Substitutions in a minibinder against an Agaricomycetes ubiquitin family protein

The target was a ubiquitin family protein from Agaricomycetes, possibly a single domain of it.

Target sequence: MCTNPPPTELSPPPSPVPGTADAFRPALAQNAFKPQTSVALTIEEAPLYLDASLLELGLDTEARTSFITYWLPAMLEHQQILLSFLPQSAYEAAAPLSVDPKPDVVTRVFMIFRGPDAAEWASGVWEPRETRSAQFWRDVVGVPRQEQQQDGSLFRVLEWGGMEVKI

Starting binder: QPFEFQRVITFDLGGSRIKIELIDSTSSEVKIRLTIVDGDEEEEEDEVVPPDSVFFPGNLAEGESYKVIVIE

Predicted starting complex, target first:
Amino acid sequence: MCTNPPPTELSPPPSPVPGTADAFRPALAQNAFKPQTSVALTIEEAPLYLDASLLELGLDTEARTSFITYWLPAMLEHQQILLSFLPQSAYEAAAPLSVDPKPDVVTRVFMIFRGPDAAEWASGVWEPRETRSAQFWRDVVGVPRQEQQQDGSLFRVLEWGGMEVKI
Amino acid sequence: QPFEFQRVITFDLGGSRIKIELIDSTSSEVKIRLTIVDGDEEEEEDEVVPPDSVFFPGNLAEGESYKVIVIE
Repeated sequence: MCTNPPPTELSPPPSPVPGTADAFRPALAQNAFKPQTSVALTIEEAPLYLDASLLELGLDTEARTSFITYWLPAMLEHQQILLSFLPQSAYEAAAPLSVDPKPDVVTRVFMIFRGPDAAEWASGVWEPRETRSAQFWRDVVGVPRQEQQQDGSLFRVLEWGGMEVKI
Repeated sequence: QPFEFQRVITFDLGGSRIKIELIDSTSSEVKIRLTIVDGDEEEEEDEVVPPDSVFFPGNLAEGESYKVIVIE
């Protein structure tokens, strides 16, 4: 019965038919925050945590700086945030990217975040940064190997994006 | 309800880079900022394109084209 890894081991399922339930849905983005796939950060922790995580996901210095500079003002509206990076498969299903000629390497990093309310924060259900290392995010997102991401002889595409969920 | 989001795409080959930033989008058009880096030279311009437009990146991948699809 349980002779294979369970479907719940955080791997994306095989490529199902288009429009699957695993596709990221911006209108329902609040439902994408779950303890097993999210990190809870104080705002004081966020800049260094983001820099370390984005580095492990394959962003160079310019991209990490641009990412953090873009998002940090919105994050500073909160004292705490919940944050997640999407699996590439979920993002690709929602926002297909087509590049011709075909790139040798495609890296797509999409962040979602929101401010929890005080009761939600106090509940203690969310994972702290210590259990959500930068390497954790490589596995969740499923990015290419770093040697490929850093090989200047390859045609490489990097997309980064993000979304603040406001309700 | 509107969502706050941003998308930035870079295309790299050798030491040359093309960067496309999403500035604004509607159902019928997308405004982008295109930055081309070649050595020490950097050029930047804003363009308005259809949501499913195909871009020719100029000097980055000679004779090549690429398509950026923006999905709400």

All structures and binding outcomes here are computed predictions, and none was measured experimentally.

Mutant 1. The starting binder received valine in place of Phe5, which lay against target Met163, and threonine in place of Ile69, which grazed target Pro96 and Ser98. With both included, it was predicted to outbind its parent and became the incumbent. Val5 reached target Phe110 as well as Met163, Thr69 hydrogen-bonded to the target's Pro96 backbone, and binder Gln6 engaged target Trp71. A compact, strand-favoring side chain may have seated the first strand better.

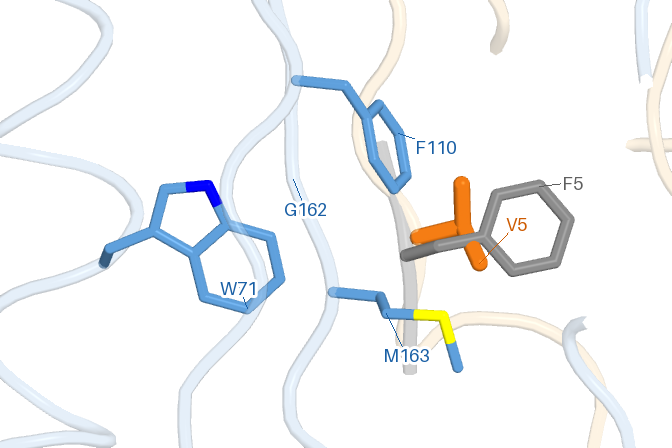
Valine in place of binder Phe5 near target Phe110 and Met163, with the old side chain gray, the new orange and target residues blue. The close-ups each come from a single predicted structure, whose polar contacts are dashed; the text follows the consensus of the predictions, so the two can differ.

Mutant 2. Lysine replaced Glu4, threonine Ile9, aspartate Thr10 and glutamate Asp24. The first three had contacted target Glu164, Glu159 and Leu158, respectively. In predicted binding, the advantage went to the incumbent by a wide margin. The pose shifted, Lys4 lay against target Tyr70 and Trp71, and backbone bonds to target Glu164 and Gly152 disappeared. Aspartate, a poor strand former, may have destabilized the pairing.

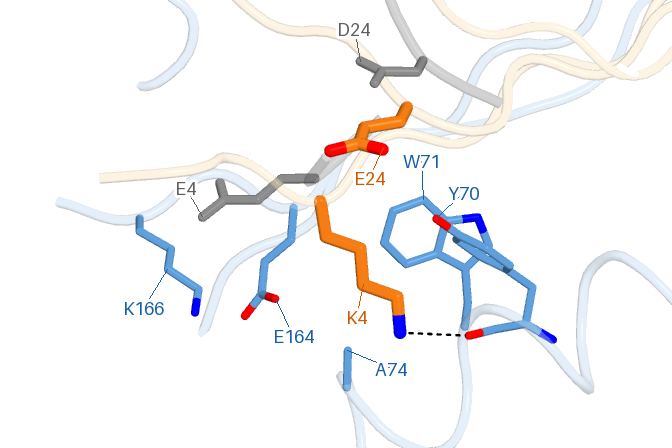
Lysine in place of binder Glu4 and glutamate in place of Asp24, with target Tyr70, Trp71 and Glu164.

Mutant 3. Tyrosine replaced Val8, arginine Ile9, serine Phe11 and arginine Ser65. The old residues had contacted, in order, target Trp160, Glu159, a hydrophobic patch (Val99, Phe155, Val157) and Asp100. Predicted affinity fell sharply. The binder docked differently, with Arg9 near the like charge of target Arg108 and Ser11 making no stable contact. Uncovering the patch was a plausible cause.

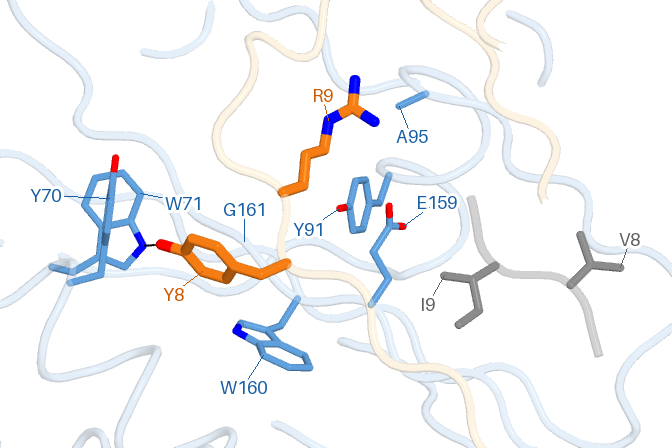
Arginine in place of binder Ile9 and tyrosine in place of Val8, designs superimposed, near target Tyr70, Tyr91 and Trp160.

Mutant 4. Asparagine replaced Phe3 and Glu72, neither then firmly in contact, and leucine replaced Tyr66, which rested on target Val99 and Phe155. So substituted, the binder was predicted to outperform the incumbent and succeeded it. Asn3 met target Met163 and hydrogen-bonded to the Lys166 backbone, while Leu66 retained target Phe155. Binder Lys67 and Thr69 gained backbone bonds to target Asp100 and Ser98, suggesting that the smaller leucine let the sixth strand pair more closely.

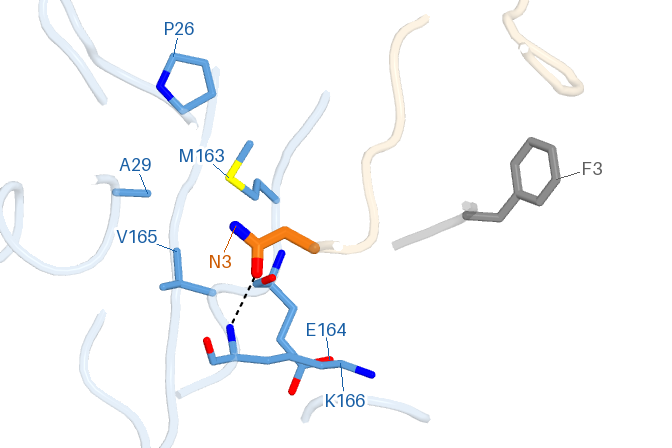
Asparagine in place of binder Phe3, designs superimposed, near target Met163 and Lys166.

Mutant 5. Asparagine replaced Arg7, methionine Lys19 and phenylalanine Leu66. Arg7 had formed a salt bridge with target Glu159 and a hydrogen bond with Tyr91; Lys19 had paired with target Glu62, and Leu66 with target Phe155. The computed comparison strongly favored the incumbent. The pose changed, and none of the new residues made firm contact. Removing two salt bridges probably cost the binder its orientation.

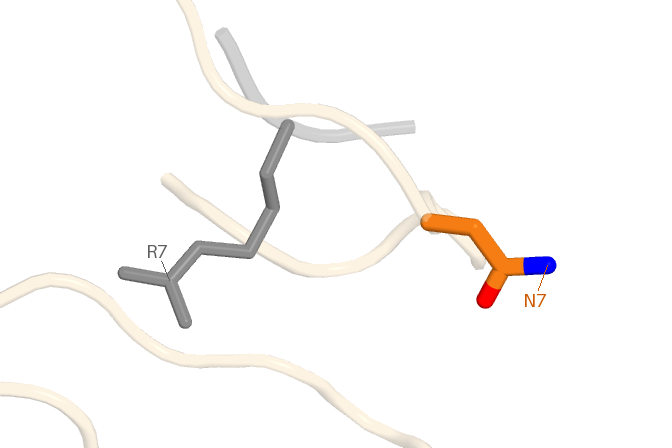
Asparagine in place of binder Arg7, designs superimposed, with no target residue close enough to draw.

Mutant 6. Arginine replaced both Val8, which lay on target Trp160, and Lys19, the partner of target Glu62. Histidine replaced Lys67, backbone-bonded to target Asp100. Modelled affinity dropped steeply. Arg8 kept target Trp160 and hydrogen-bonded to Ser66, but Arg19 only brushed target Glu62 and His67 lost the backbone bond. Preserving charge at position 19 was apparently insufficient to preserve the salt bridge.

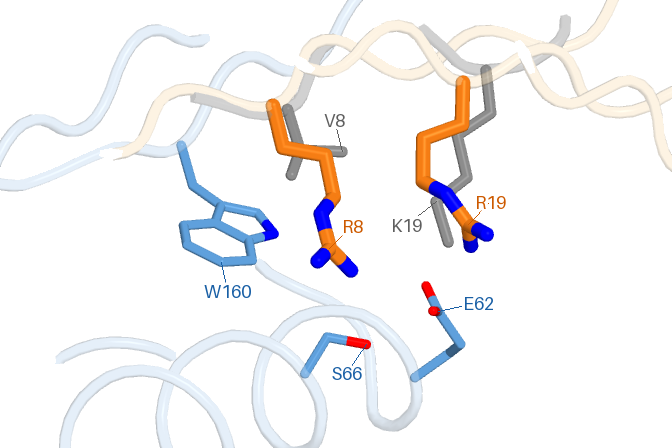
Arginine in place of binder Val8 and Lys19, near target Glu62, Ser66 and Trp160.

Mutant 7. Proline replaced Glu4, which contacted target Tyr70, Trp71 and Glu164, and asparagine replaced Thr10, bonded to target Leu158. Phenylalanine replaced Lys19 and Leu66, the partners of target Glu62 and Phe155. With these included, the binder was expected to underperform the incumbent. The pose shifted, Pro4 left the two aromatic rings, and Phe19 found no partner. These losses probably outweighed new backbone bonds from Phe66 to target Pro96 and Ser98.

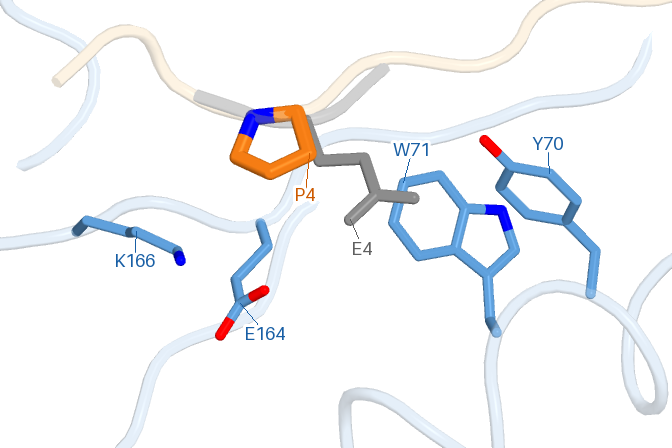
Proline in place of binder Glu4, near target Tyr70, Trp71, Glu164 and Lys166.

Mutant 8. Isoleucine replaced Arg17, which formed salt bridges with target Asp60 and Glu62, and methionine replaced Leu66, which touched target Phe155. The incumbent held a large advantage in predicted binding. Met66 retained Phe155 and added target Val99, whereas Ile17 engaged nothing, and binder Gly14 lost its bond to target Gly152. Leaving the acidic pair without its arginine was the likelier cause.

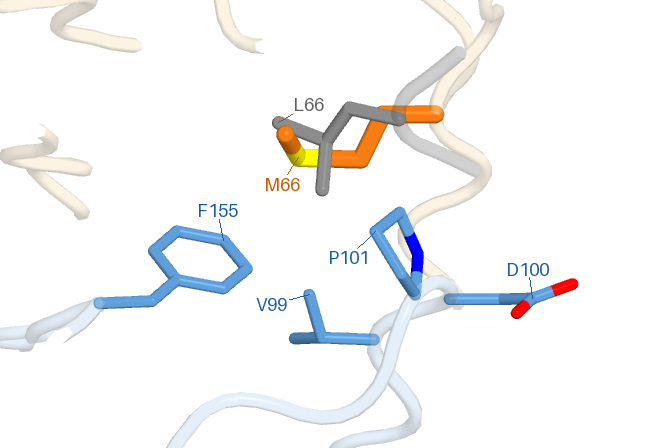
Methionine in place of binder Leu66, near target Val99 and Phe155.

Mutant 9. Isoleucine replaced Arg7, the partner of target Tyr91 and Glu159, along with Leu13 and Leu60, both near target Phe155. Histidine replaced Thr69, backbone-bonded to target Ser98. Predicted affinity declined greatly. No reliable binding arrangement emerged, so contacts could not explain the result, although loss of Arg7 was shared with mutant 5.

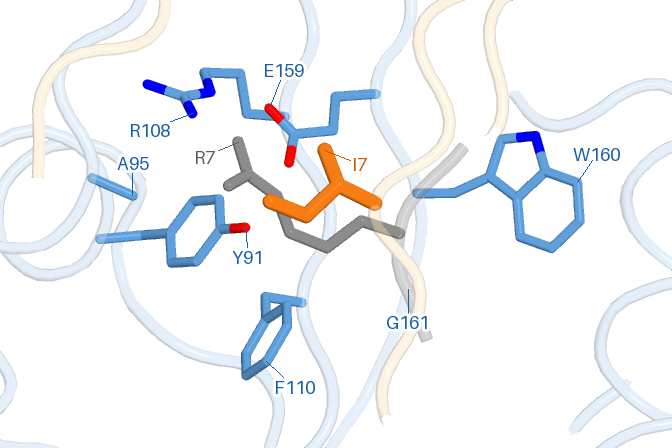
Isoleucine in place of binder Arg7, overlaid on the earlier pose, near target Tyr91, Arg108 and Glu159.

Mutant 10. Tryptophan replaced Arg7 and leucine Ile9, both of which had contacted target Glu159, and alanine replaced Leu13, which skimmed target Phe155. With these substitutions, the binder was predicted to trail the incumbent badly. Leu9 added target Leu97 and Ala13 met target Phe155, but Trp7 only grazed target Trp160 and Gly161. Aromatic bulk seemed no substitute for arginine's charge and hydrogen bonding.

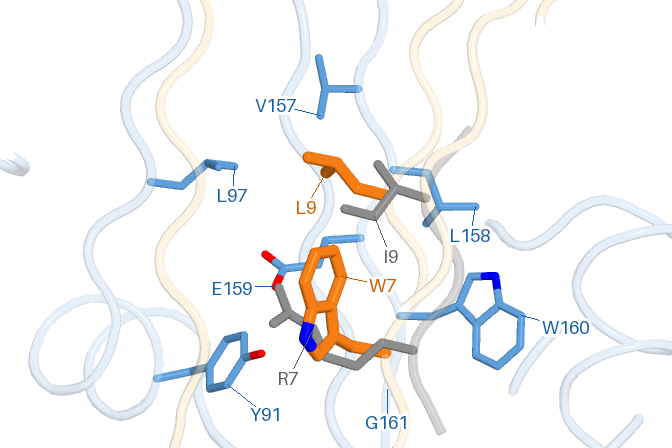
Tryptophan in place of binder Arg7 and leucine in place of Ile9, near target Leu97, Glu159 and Trp160.

Mutant 11. Glutamate replaced Pro2 and Lys67, aspartate Glu4, and alanine Val5. Pro2 had grazed target Lys166, Lys67 had bonded to target Asp100, and Glu4 and Val5 had contacted target Tyr70, Trp71, Phe110, Met163 and Glu164 between them. Computed binding heavily favored the incumbent. No dependable pose was obtained, leaving the cause uncertain; extra negative charge near the target's Asp100 and Glu164 was one possibility.

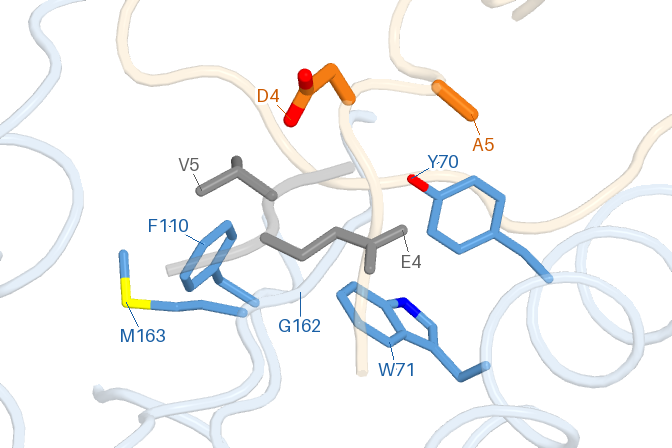
Aspartate in place of binder Glu4 and alanine in place of Val5, overlaid on the earlier pose, near target Tyr70, Phe110 and Met163.

Mutant 12. Tyrosine replaced Asn3, which contacted target Met163 and Lys166, and Leu66, which touched target Phe155. Histidine replaced Val5, seated on target Phe110 and Met163. Expected affinity decreased. Tyr3 and His5 made only glancing contacts, and Tyr66 exchanged Phe155 for target Val99. Rings at positions 3 and 5 appeared to fit less snugly than small side chains.

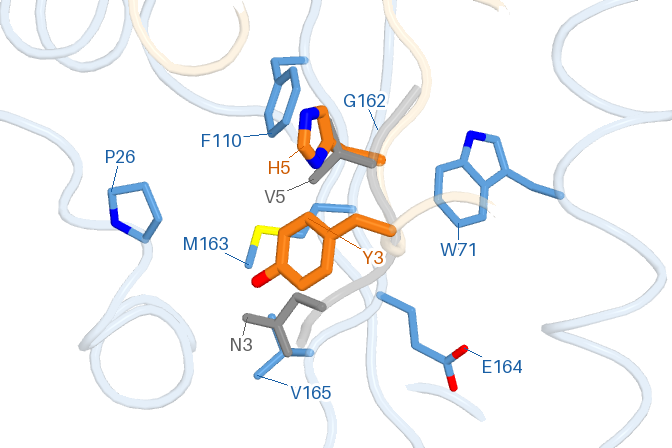
Histidine in place of binder Val5 and tyrosine in place of Asn3, near target Trp71, Phe110 and Met163.

Mutant 13. Methionine replaced Asp12, backbone-bonded to target Arg156, and proline replaced Ser65, which skimmed target Asp100 and Pro101. With both present, the binder was predicted to track the incumbent closely, and was not carried forward. Met12 kept the bond and lay along target Arg156, Val157 and Leu158, while Pro65 remained peripheral. Binder Thr10 lost a hydrogen bond to target Leu158, perhaps offsetting the added packing.

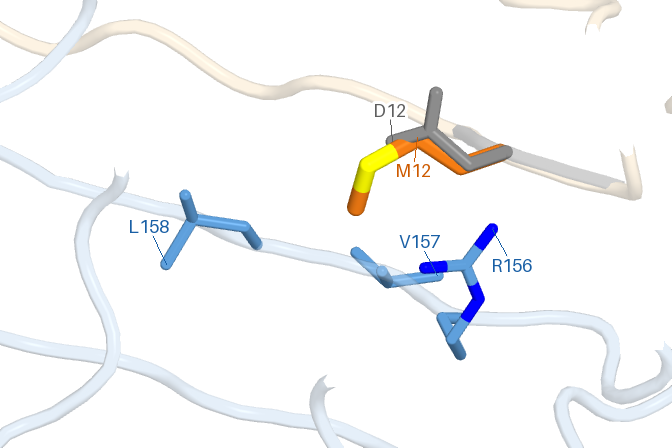
Methionine in place of binder Asp12, near target Arg156, Val157 and Leu158.

Mutant 14. Lysine replaced Glu4, which lay on target Tyr70 and Trp71 near the like charge of Glu164, and Gly14, backbone-bonded to target Gly152. Threonine replaced Asn59, which had no stable contact, and arginine replaced Glu64, which grazed target Pro101. The predicted advantage went to the mutant, which became the incumbent. Lys4 kept the aromatic packing and backbone bond, Lys14 added target Ser153, and Arg64 settled on target Pro101. Relief of charge repulsion may have helped, and Lys4 alone seemed unlikely to explain mutant 2.

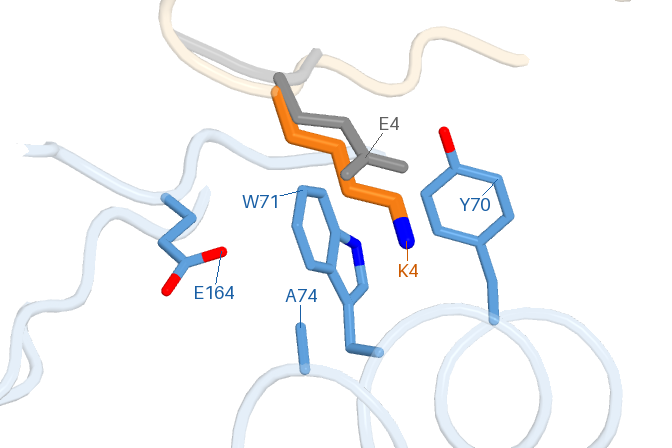
Lysine in place of binder Glu4, near target Tyr70, Trp71 and Glu164.

Mutant 15. Valine replaced Gln6, which contacted target Tyr70 and Trp160 and hydrogen-bonded to Trp71. Threonine replaced Leu13 and phenylalanine Leu66, both on target Phe155, and arginine replaced Lys67, bonded to target Asp100. Modelled affinity fell. Phe66 and Arg67 kept their partners, but Val6 could not form the side-chain hydrogen bond, and Thr13 traded Phe155 for the target's Ser153 and Leu154 backbone. Either loss could have contributed.

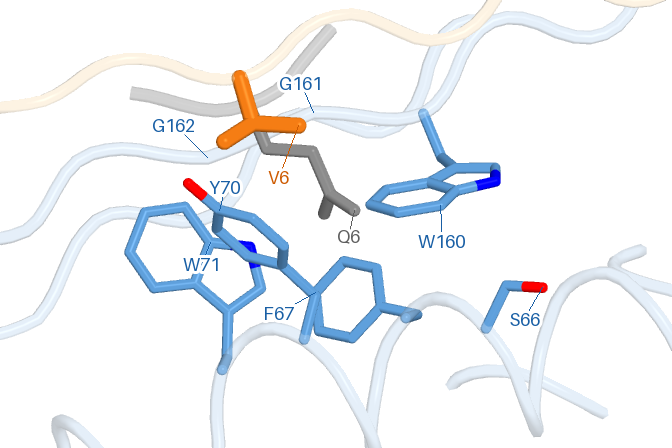
Valine in place of binder Gln6, near target Tyr70, Trp71 and Trp160.

Mutant 16. Valine replaced Phe11, which covered target Val99, Phe155 and Val157, and Ile71, which contacted target Pro96. Carrying both, the binder was expected to bind less well than the incumbent. Val71 preserved its contacts, but Val11 no longer reached Val99, and binder Lys14 and Leu60 lost their target contacts. Valine was probably too small for the patch.

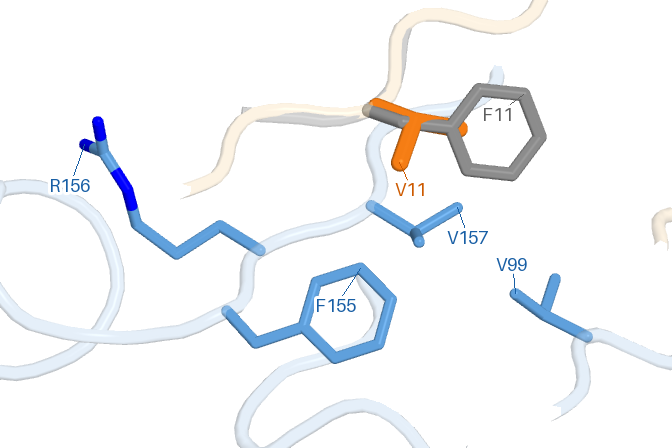
Valine in place of binder Phe11, near target Val99, Phe155 and Val157.

Mutant 17. Valine again replaced Phe11 on the hydrophobic patch, with methionine in place of Asp12, bonded to target Arg156, and proline in place of Ser65, near target Pro101. Predicted binding favored the incumbent. Met12 rested on Arg156, but Val11 again missed target Val99. Because the other two substitutions had been jointly neutral in mutant 13, the loss of phenylalanine was the probable cause.

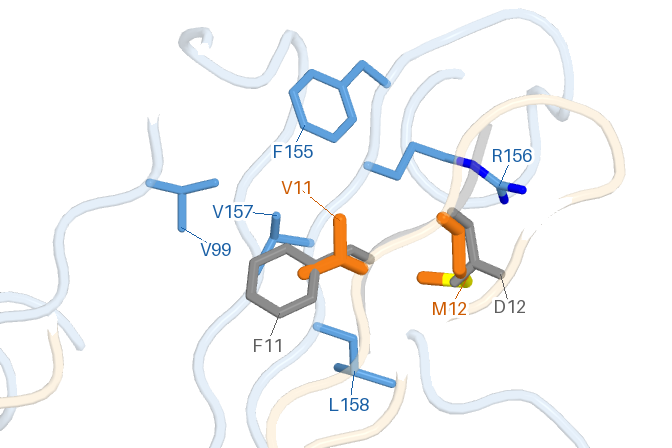
Valine in place of binder Phe11 and methionine in place of Asp12, near target Val99, Phe155 and Arg156.

Mutant 18. Arginine replaced Pro2 and leucine Ser65, both peripheral. Tyrosine replaced Gln6, hydrogen-bonded to target Trp71, and phenylalanine replaced Leu66, on target Phe155. Computed affinity declined. Arg2 and Leu65 stayed peripheral and Phe66 kept Phe155. Tyr6 lay against target Tyr70, Trp71 and Trp160 without the hydrogen bond, suggesting that packing alone was insufficient, although mutant 15 had also carried Phe66.

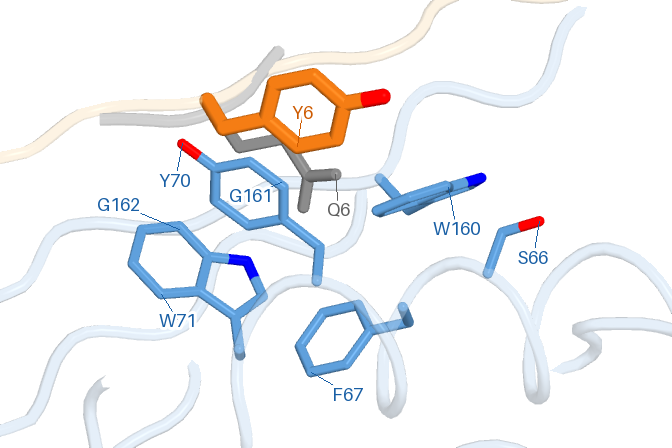
Tyrosine in place of binder Gln6, near target Tyr70, Trp71 and Trp160.

The best design was mutant 14, which also carried the substitutions of mutants 1 and 4. It had a confidently modelled interface and was predicted to bind far better than the starting binder.

Final binder: QPNKVQRVITFDLKGSRIKIELIDSTSSEVKIRLTIVDGDEEEEEDEVVPPDSVFFPGTLAEGRSLKVTVIN

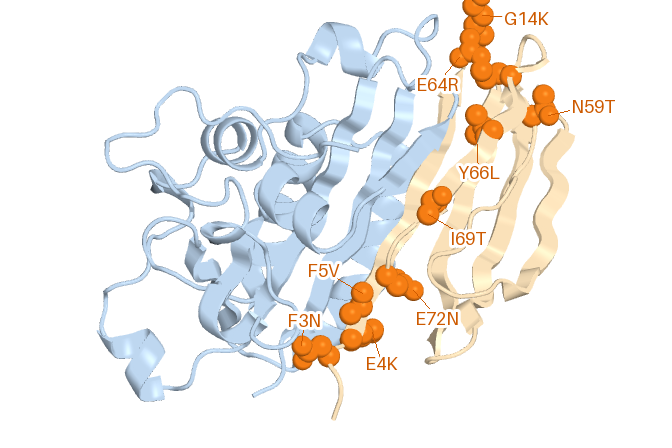
The final complex, with the target pale blue, the binder pale orange and side chains differing from the start as orange spheres.

Because substitutions were always made in groups, preferences at single positions remained inferences. The predictions favored a binder that paired two strands with the target's backbone: residues 4 to 14 along the target stretch from Glu164 to Gly152, and residues 67 to 71 along the stretch from Asp100 to Pro96.

Three basic binder residues appeared central: Arg7 for target Glu159 and Tyr91, Arg17 for target Asp60 and Glu62, and Lys19 for target Glu62. The target's Val99, Phe155 and Val157 patch favored a large hydrophobic residue at binder position 11, supported by leucines at 13, 60 and 66. Binder Gln6 supplied both packing and a hydrogen bond among target Tyr70, Trp71 and Trp160. Compact side chains suited binder Asn3, Val5 and Val8, while lysines at 4 and 14, Arg64 and Thr69 accompanied predicted gains.

The predictions argued against replacing the three basic anchors, shrinking binder Phe11, or removing the polar tip of Gln6. They also disfavored rings at binder positions 3, 5 and 66, poor strand formers at position 10, and added negative charge near the target's acidic residues.